Designing a minibinder for a LysR family transcriptional regulator

How does a small protein grip a mostly helical surface where nonpolar side chains lie among charged ones? Covering the nonpolar groups releases water, but the shapes must fit, and burying a charge without a partner is costly. That is the problem posed by this site on a LysR family transcriptional regulator from Actinomycetes.

Target sequence: MNERELRTFVAIVEAGRMDRAATTLGYSQPAVSYQIKCLEQELGTRLFLRHPDGTELTKDGAMVLPAARAVLTLLDGIKEVATRDIRDPVGLRVSG

Starting binder, 84 residues: PPPRERRRRRSRRIMRRLLRQVGRILALLLVAMRGPTAARGAGLERDLAEARATIEANAGYPVVAPFRQAHRDLARSVDILYAD

All structures and binding outcomes here come from computer prediction, not measurement.

The starting binder meets the target with helices 1 and 3, chiefly along the stretch from target A62 to I78, with further contacts around target L43. Each mutant is made from the incumbent, the best binder so far, and compared with it. All mutations are in the binder.

1. Q: Imagine a mutant that differs from the start only by L26→W, R34→A and D84→E. How would its affinity compare? A: Predicted affinity is comparable, so the start remains the incumbent. In helix 1, binder L26 rests against target V71, whereas the larger tryptophan meets target N2 in a different binding pose. Alanine gives up the hydrogen bonds from binder R34 to the backbone of target E42 and L43, and the binder's last residue loses its faint touch on target K59. Because the pose shifts, the tie says little about any one of the original contacts.

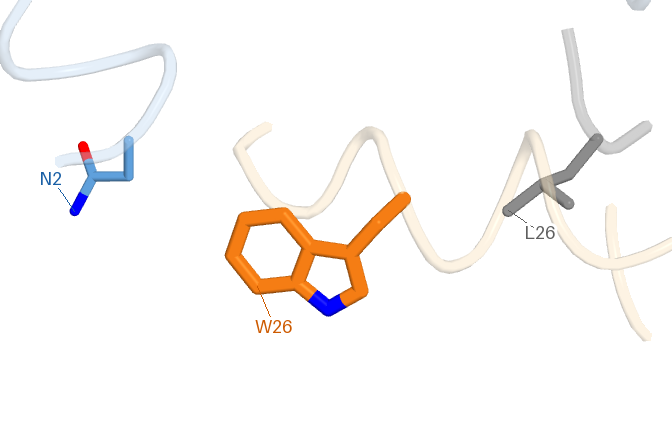
L26→W near target N2, with the old binder overlaid on the new pose, the old side chain in gray, the new one in orange and the target in blue. Only one of the repeated predictions is pictured each time, with dashes for its possible hydrogen bonds; a bond that most other predictions lack is treated as absent in the text.

2. Q: I'm worried P2→S might wreck binding. Should I be? A: No, it is predicted to enhance it, and this mutant becomes the incumbent. Position 2 lies in the binder's opening loop, where neither proline nor serine keeps a contact with the target. Serine frees the backbone and might help helix 1 begin, but the contacts do not explain the gain.

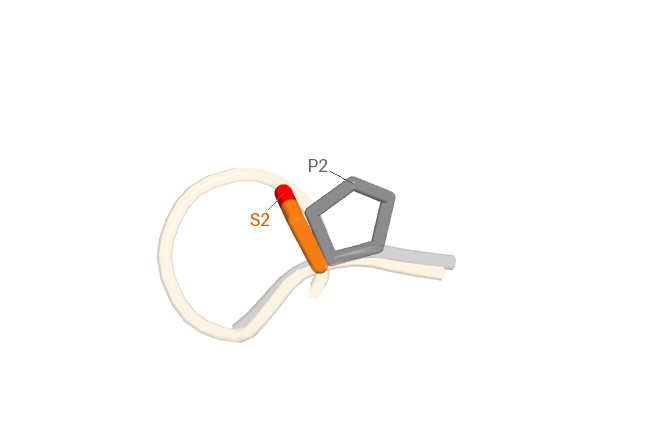
P2→S, with the old binder overlaid on the new pose and no target residue near enough to draw.

3. Q: Might the D73→G mutant bind more poorly? A: Yes, poorer binding is expected, and the aspartate stays. In helix 3, binder D73 lies against target P66 and A70, while glycine only grazes these and target A67. Binder R34 also loses its hydrogen bond to the backbone of target E42. Removing the side chain probably leaves this patch less covered and makes the helix floppier.

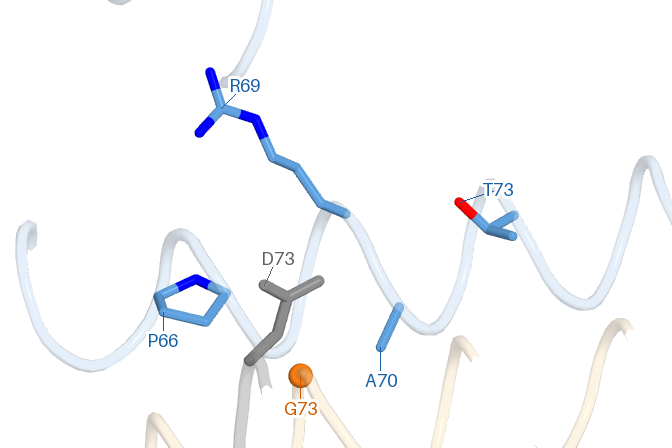
D73→G beside target P66, R69, A70 and T73.

4. Q: Could you help me understand how R34→M, Q69→A and D73→W affect recognition? A: Predicted recognition suffers badly, and the incumbent stands. Methionine cannot replace the hydrogen bonds from binder R34 to the backbone of target E42 and L43. Alanine shortens the side chain that meets target T73, and tryptophan brings a large ring to the position facing target P66 and A70. The mutant cannot be placed reliably, and no single mutation can be blamed.

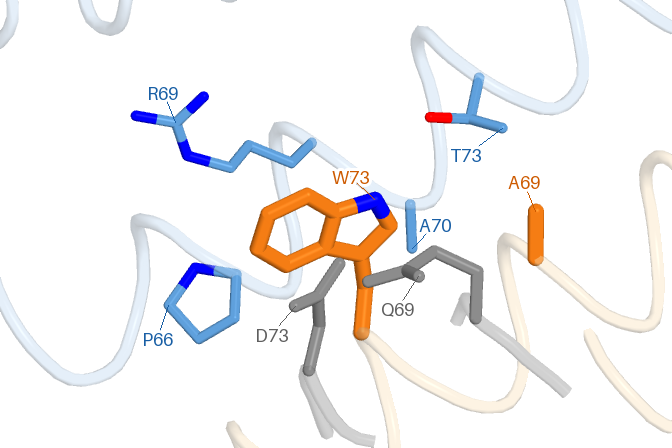
D73→W and Q69→A with target P66, R69, A70 and T73.

5. Q: Suppose the only change is F67→T. How would affinity compare? A: Predicted affinity is far lower, so phenylalanine is retained. Binder F67, in helix 3, sets its ring against target L74, a good pairing of nonpolar groups. The mutant has no dependable pose to inspect, but threonine is plausibly too short and polar to cover that leucine.

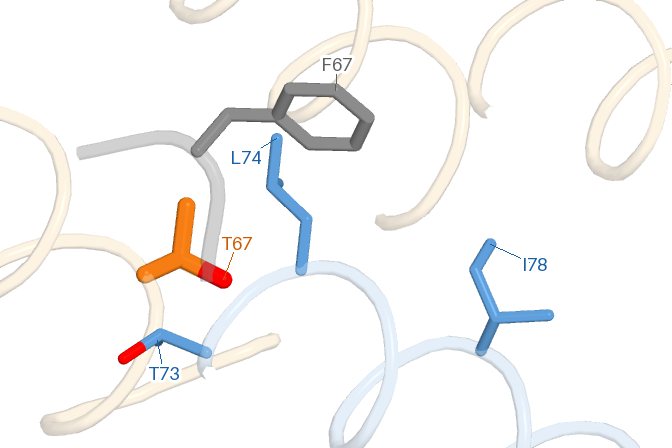
F67→T near target T73, L74 and I78.

6. Q: Should I worry that L74→K will spoil binding? A: Yes, binding is predicted to worsen greatly, and the mutation is dropped. Binder L74 reaches from helix 3 to target A67 and A70, whose methyl groups offer nothing to balance a charge. Where the mutant sits is uncertain, but the cost of stripping water from lysine on this surface is a likely cause.

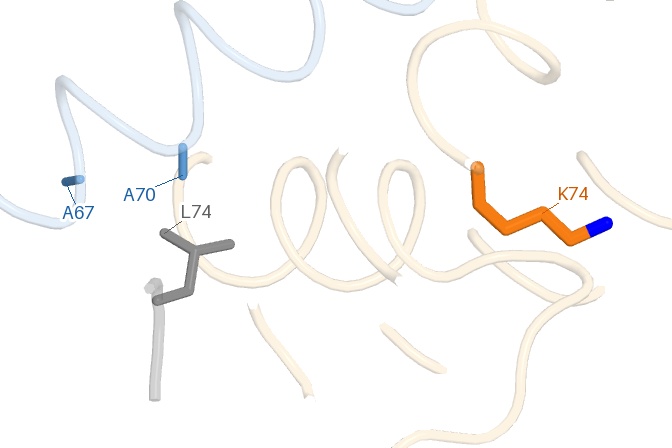
L74→K with target A67 and A70, the mutant overlaid on the earlier design's pose.

7. Q: Might R10→E be expected to weaken binding? A: No, predicted binding is far better, and this is the new incumbent. Neither residue at this helix 1 position holds a target contact. Elsewhere, binder V22 now settles against target L74, while binder R34 loses its hydrogen bond to the backbone of target E42. Glutamate may steady this arginine-rich helix by replacing repulsion with attraction, though that indirect explanation is only an inference.

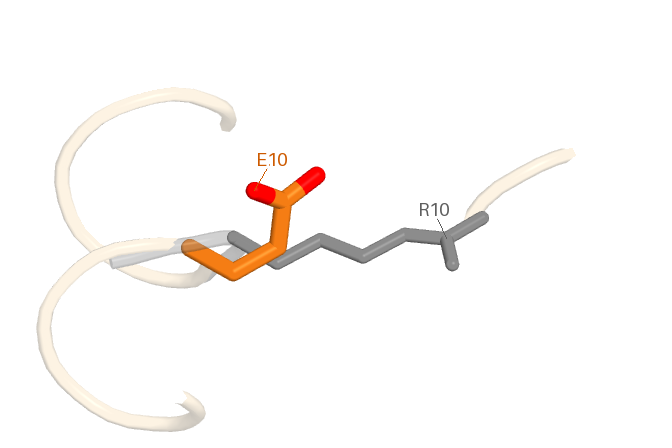
R10→E, with no target residue close enough to appear.

8. Q: What does D73→V do to recognition of the target? A: Modelled recognition suffers severely, leaving the incumbent in place. Binder D73 contacts target P66 and A70, and the valine mutant yields no trustworthy arrangement. Valine branches right beside the backbone, which may suit neither helix 3 nor the close approach of the target. Making this position nonpolar is evidently not enough.

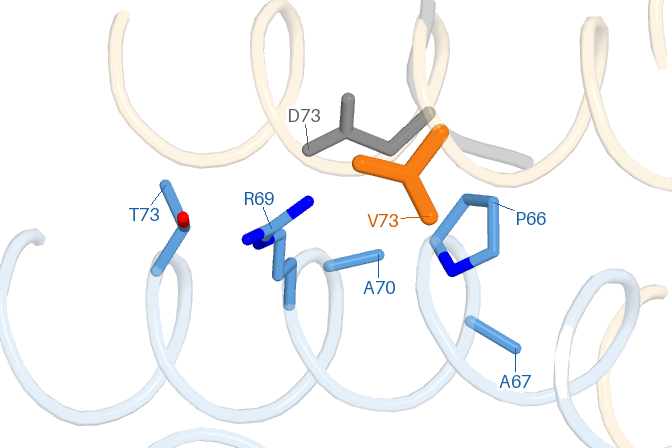
D73→V with target P66, A67, R69, A70 and T73, the mutant overlaid on the earlier design's pose.

9. Q: Picture the incumbent with V63→M, Q69→K and S77→M. How would its affinity compare? A: Much lower affinity is predicted, and none of these helix 3 mutations is kept. Binder V63 only brushes target V81, and binder Q69 rests on target T73. Binder S77 fits against target M63 and hydrogen bonds to the backbone of target M63 and A67. Methionine there would sacrifice those bonds and need more room, but with combined mutations and no reliable pose, it is only a suspect.

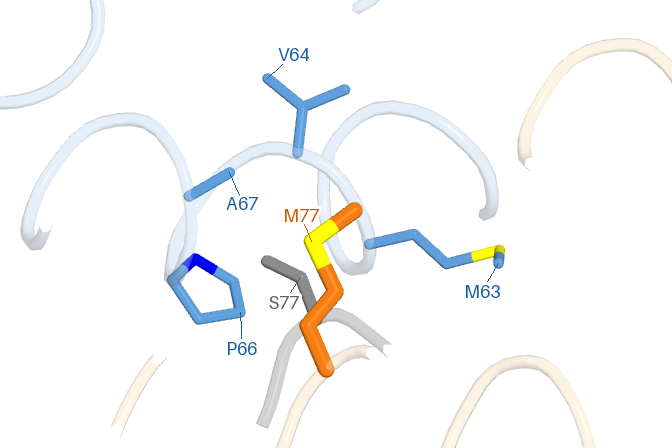
S77→M beside target M63, V64, P66 and A67.

10. Q: I'm uneasy about V22→W. Should I be? A: Yes, computed binding falls sharply, so valine stays. Binder V22, in helix 1, touches target L74, which also meets the binder's helix 3. Tryptophan is hydrophobic too, but may be too large for that shared space. No convincing pose emerges to confirm the crowding.

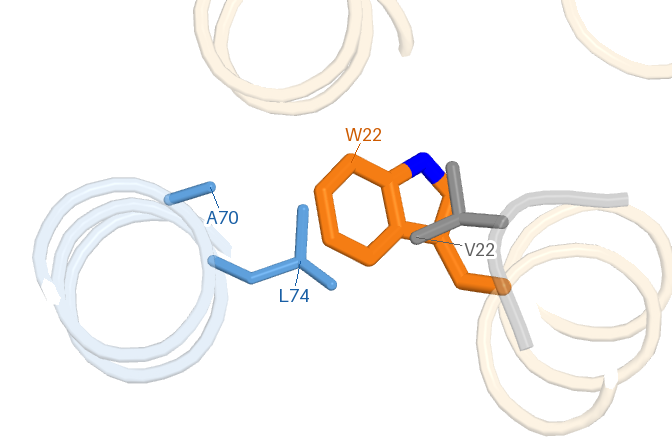
V22→W near target A70 and L74.

11. Q: Might a mutant with A70→M, D73→Y and S77→L bind more poorly? A: Yes, much poorer binding is expected, and the incumbent holds. These positions line one face of helix 3: binder A70 meets target A70 and L74, binder D73 meets target P66 and A70, and binder S77 bonds to the backbone of target M63 and A67. Enlarging them together may hold the helices apart, although the mutant's placement is uncertain and the individual effects cannot be separated.

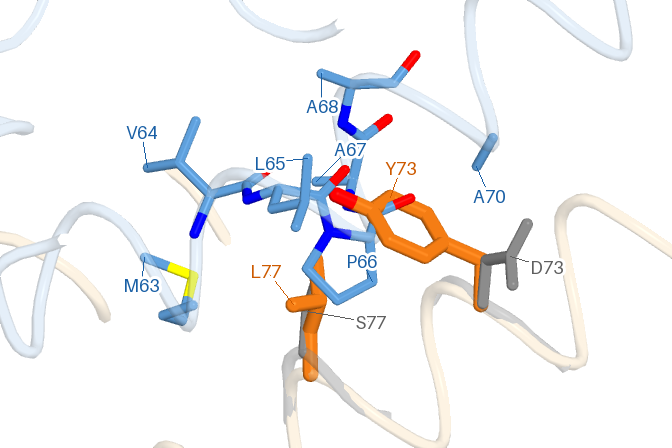
D73→Y and S77→L with target M63 through A68 and A70, the mutant overlaid on the earlier design's pose.

12. Q: I wonder how M33→F affects recognition. A: Predicted recognition suffers greatly, so methionine is retained. Binder M33, in helix 1, lies against target L43 and M63. Phenylalanine keeps these and adds target T45, D60 and V64, while binder R34 regains its bond to the backbone of target E42. However, binder S77 no longer nestles against target M63. The rigid ring may disturb a fit that flexible methionine allows, though the contacts hardly explain so large a loss.

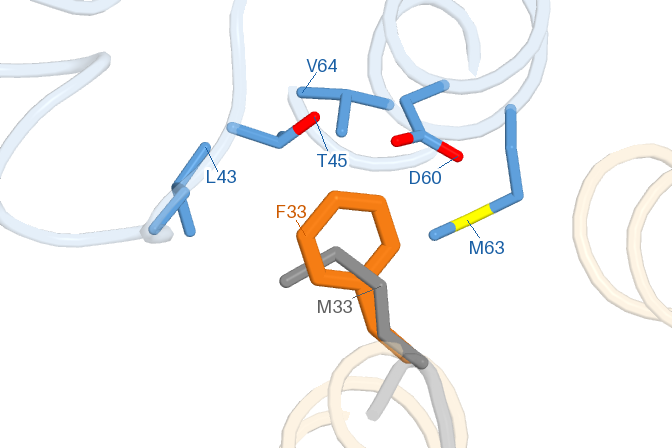
M33→F among target L43, T45, D60, M63 and V64.

13. Q: Imagine changing only P66→L. How would affinity compare? A: Predicted affinity is roughly unchanged, and the incumbent stays. Early in the binder's helix 3, proline and leucine both lie over target G77, while the mutant loses the contact between binder Q69 and target T73. Glycine's lack of a side chain may leave room for either residue, with no clear reward for the larger.

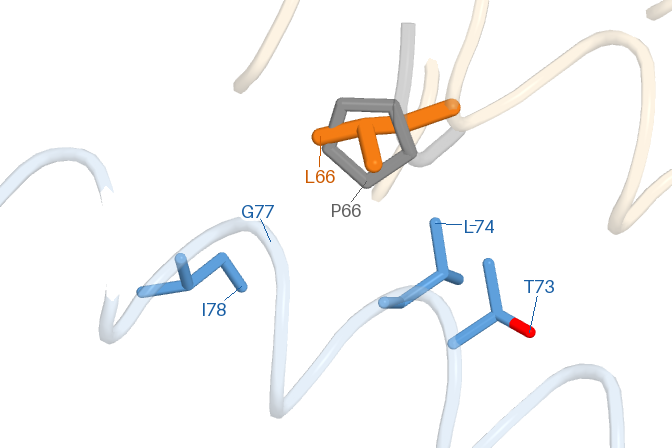
P66→L near target T73, L74, G77 and I78.

14. Q: Is there reason to fear that S77→W might wreck binding? A: Yes, binding is predicted to worsen drastically, and serine stays. Binder S77 sits close enough to hydrogen bond to the backbone of target M63 and A67. Tryptophan probably cannot fit there or reproduce those bonds, and the mutant finds no credible pose. This single mutation strengthens the suspicion that methionine and leucine here also hurt the earlier combinations.

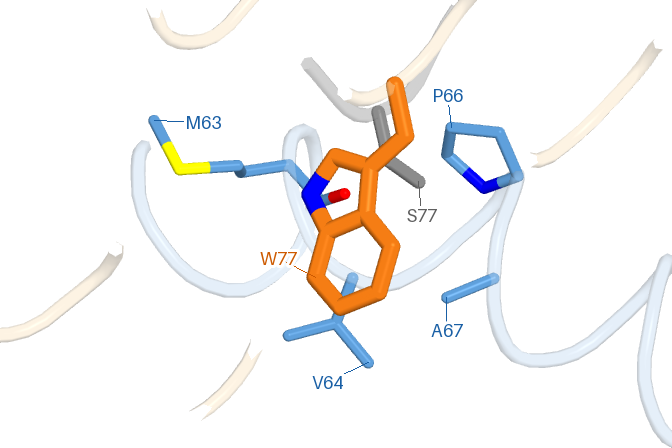
S77→W beside target M63, V64, P66 and A67.

15. Q: Might Q69→R be expected to weaken binding? A: No, modelled binding is similar, and the mutation is not carried forward. Glutamine and arginine both lean from helix 3 onto target T73, although binder M33 loses touch with target L43 in the mutant. Either long side chain can presumably offer its carbon stem to the threonine while keeping its polar tip in water.

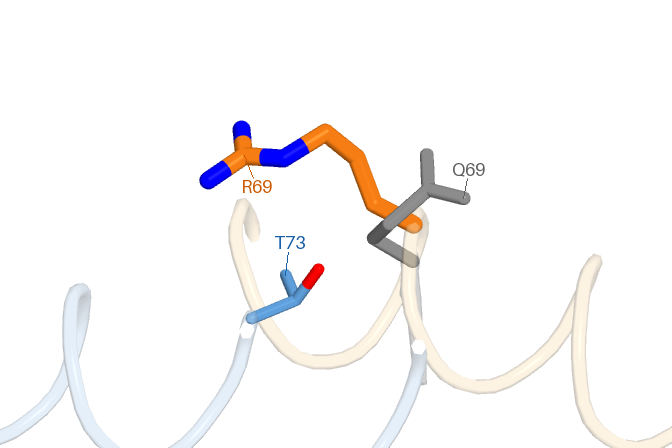
Q69→R next to target T73.

16. Q: Could you explain the effect of E45→Q, A65→R and D73→Y on recognition? A: Predicted recognition improves, and all three pass into the new incumbent. Binder position 45, in helix 2, has no lasting target contact before or after. Binder R65 replaces an alanine with no steady contact and brings a positive charge near target R84, which would ordinarily be unfavorable. Binder Y73 keeps the aspartate's contacts with target P66 and A70 and adds target R69, whose side chain suits an aromatic neighbor. Meanwhile, binder M33 loses target L43. Tyrosine is a plausible source of the gain, but no mutant isolates it.

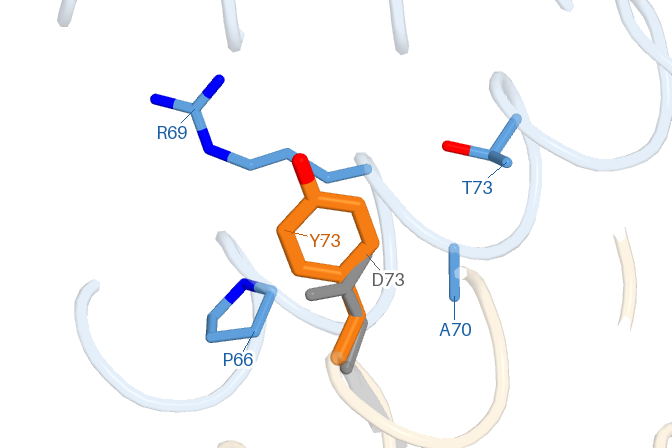
D73→Y with target P66, R69, A70 and T73.

17. Q: Suppose a mutant differs only by S2→A. How would its affinity compare? A: Computed affinity is about the same, so serine remains. Neither residue in this binder loop keeps hold of the target. The tie suggests that the earlier gain here owes more to removing proline than to adding a hydroxyl group.

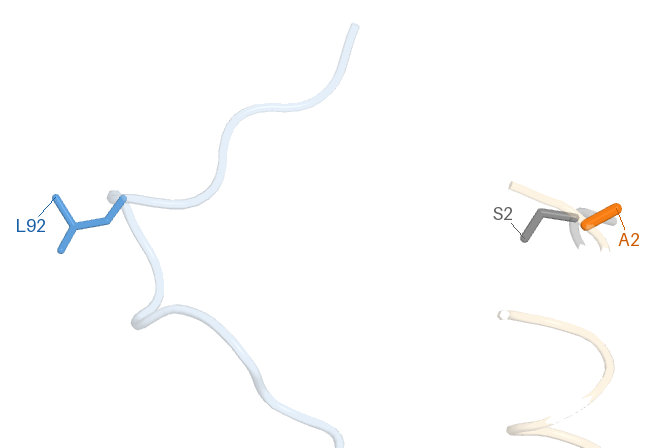
S2→A with target L92.

18. Q: I'm worried about combining L29→Y, L30→H and R34→H. Should I be? A: Yes, far weaker binding is predicted, and the incumbent stands. In helix 1, binder L29 and L30 only skim target M63 and L43 respectively, while binder R34 hydrogen bonds to the backbone of target G44. More polar rings may fit poorly beside those nonpolar side chains, and histidine lacks arginine's reach. The mutant's pose is unresolved, as is each mutation's share of the loss.

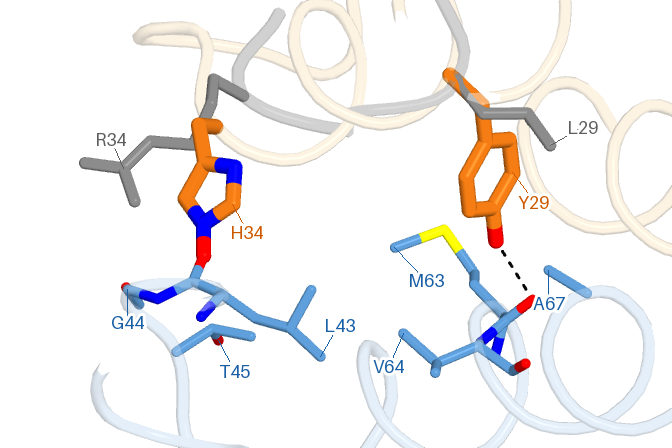
R34→H and L29→Y with target L43, G44, T45, M63, V64 and A67.

The best design overall is mutant 16, which carries P2→S, R10→E, E45→Q, A65→R and D73→Y. It is predicted to bind far better than the start, with a confidently modelled interface.

Final sequence: PSPRERRRRESRRIMRRLLRQVGRILALLLVAMRGPTAARGAGLQRDLAEARATIEANAGYPVVRPFRQAHRYLARSVDILYAD

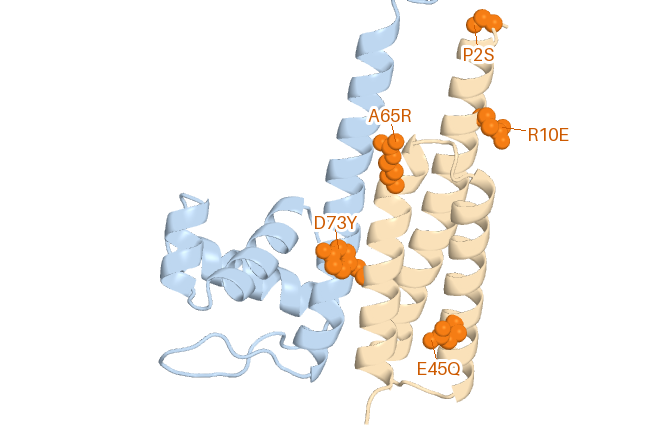
The whole final complex, with the target in pale blue, the binder in pale orange and the side chains that differ from the start as orange spheres.

What does this target want from a binder? The predictions favor a closely fitted, largely nonpolar face. On helix 3, binder F67 covers target L74 and I78, binder L74 covers target A67 and A70, and binder I80 and L81 meet target M63. Between them sit the binder's small A70 and S77, the serine bonding to the target backbone. Helix 1 supplies M15, V22 and L26 against target I78, L74 and V71 respectively, along with the binder's flexible M33 and hydrogen-bonding R34.

The predictions allow some freedom at binder positions 66 and 69, and favor tyrosine at 73 in the company of Q45 and R65. Away from the interface, they favor glutamate at 10 and serine or alanine over proline at 2. They argue against bulky replacements at 22 and 77, phenylalanine at 33, a small polar residue at 67, lysine at 74, and glycine or valine at 73.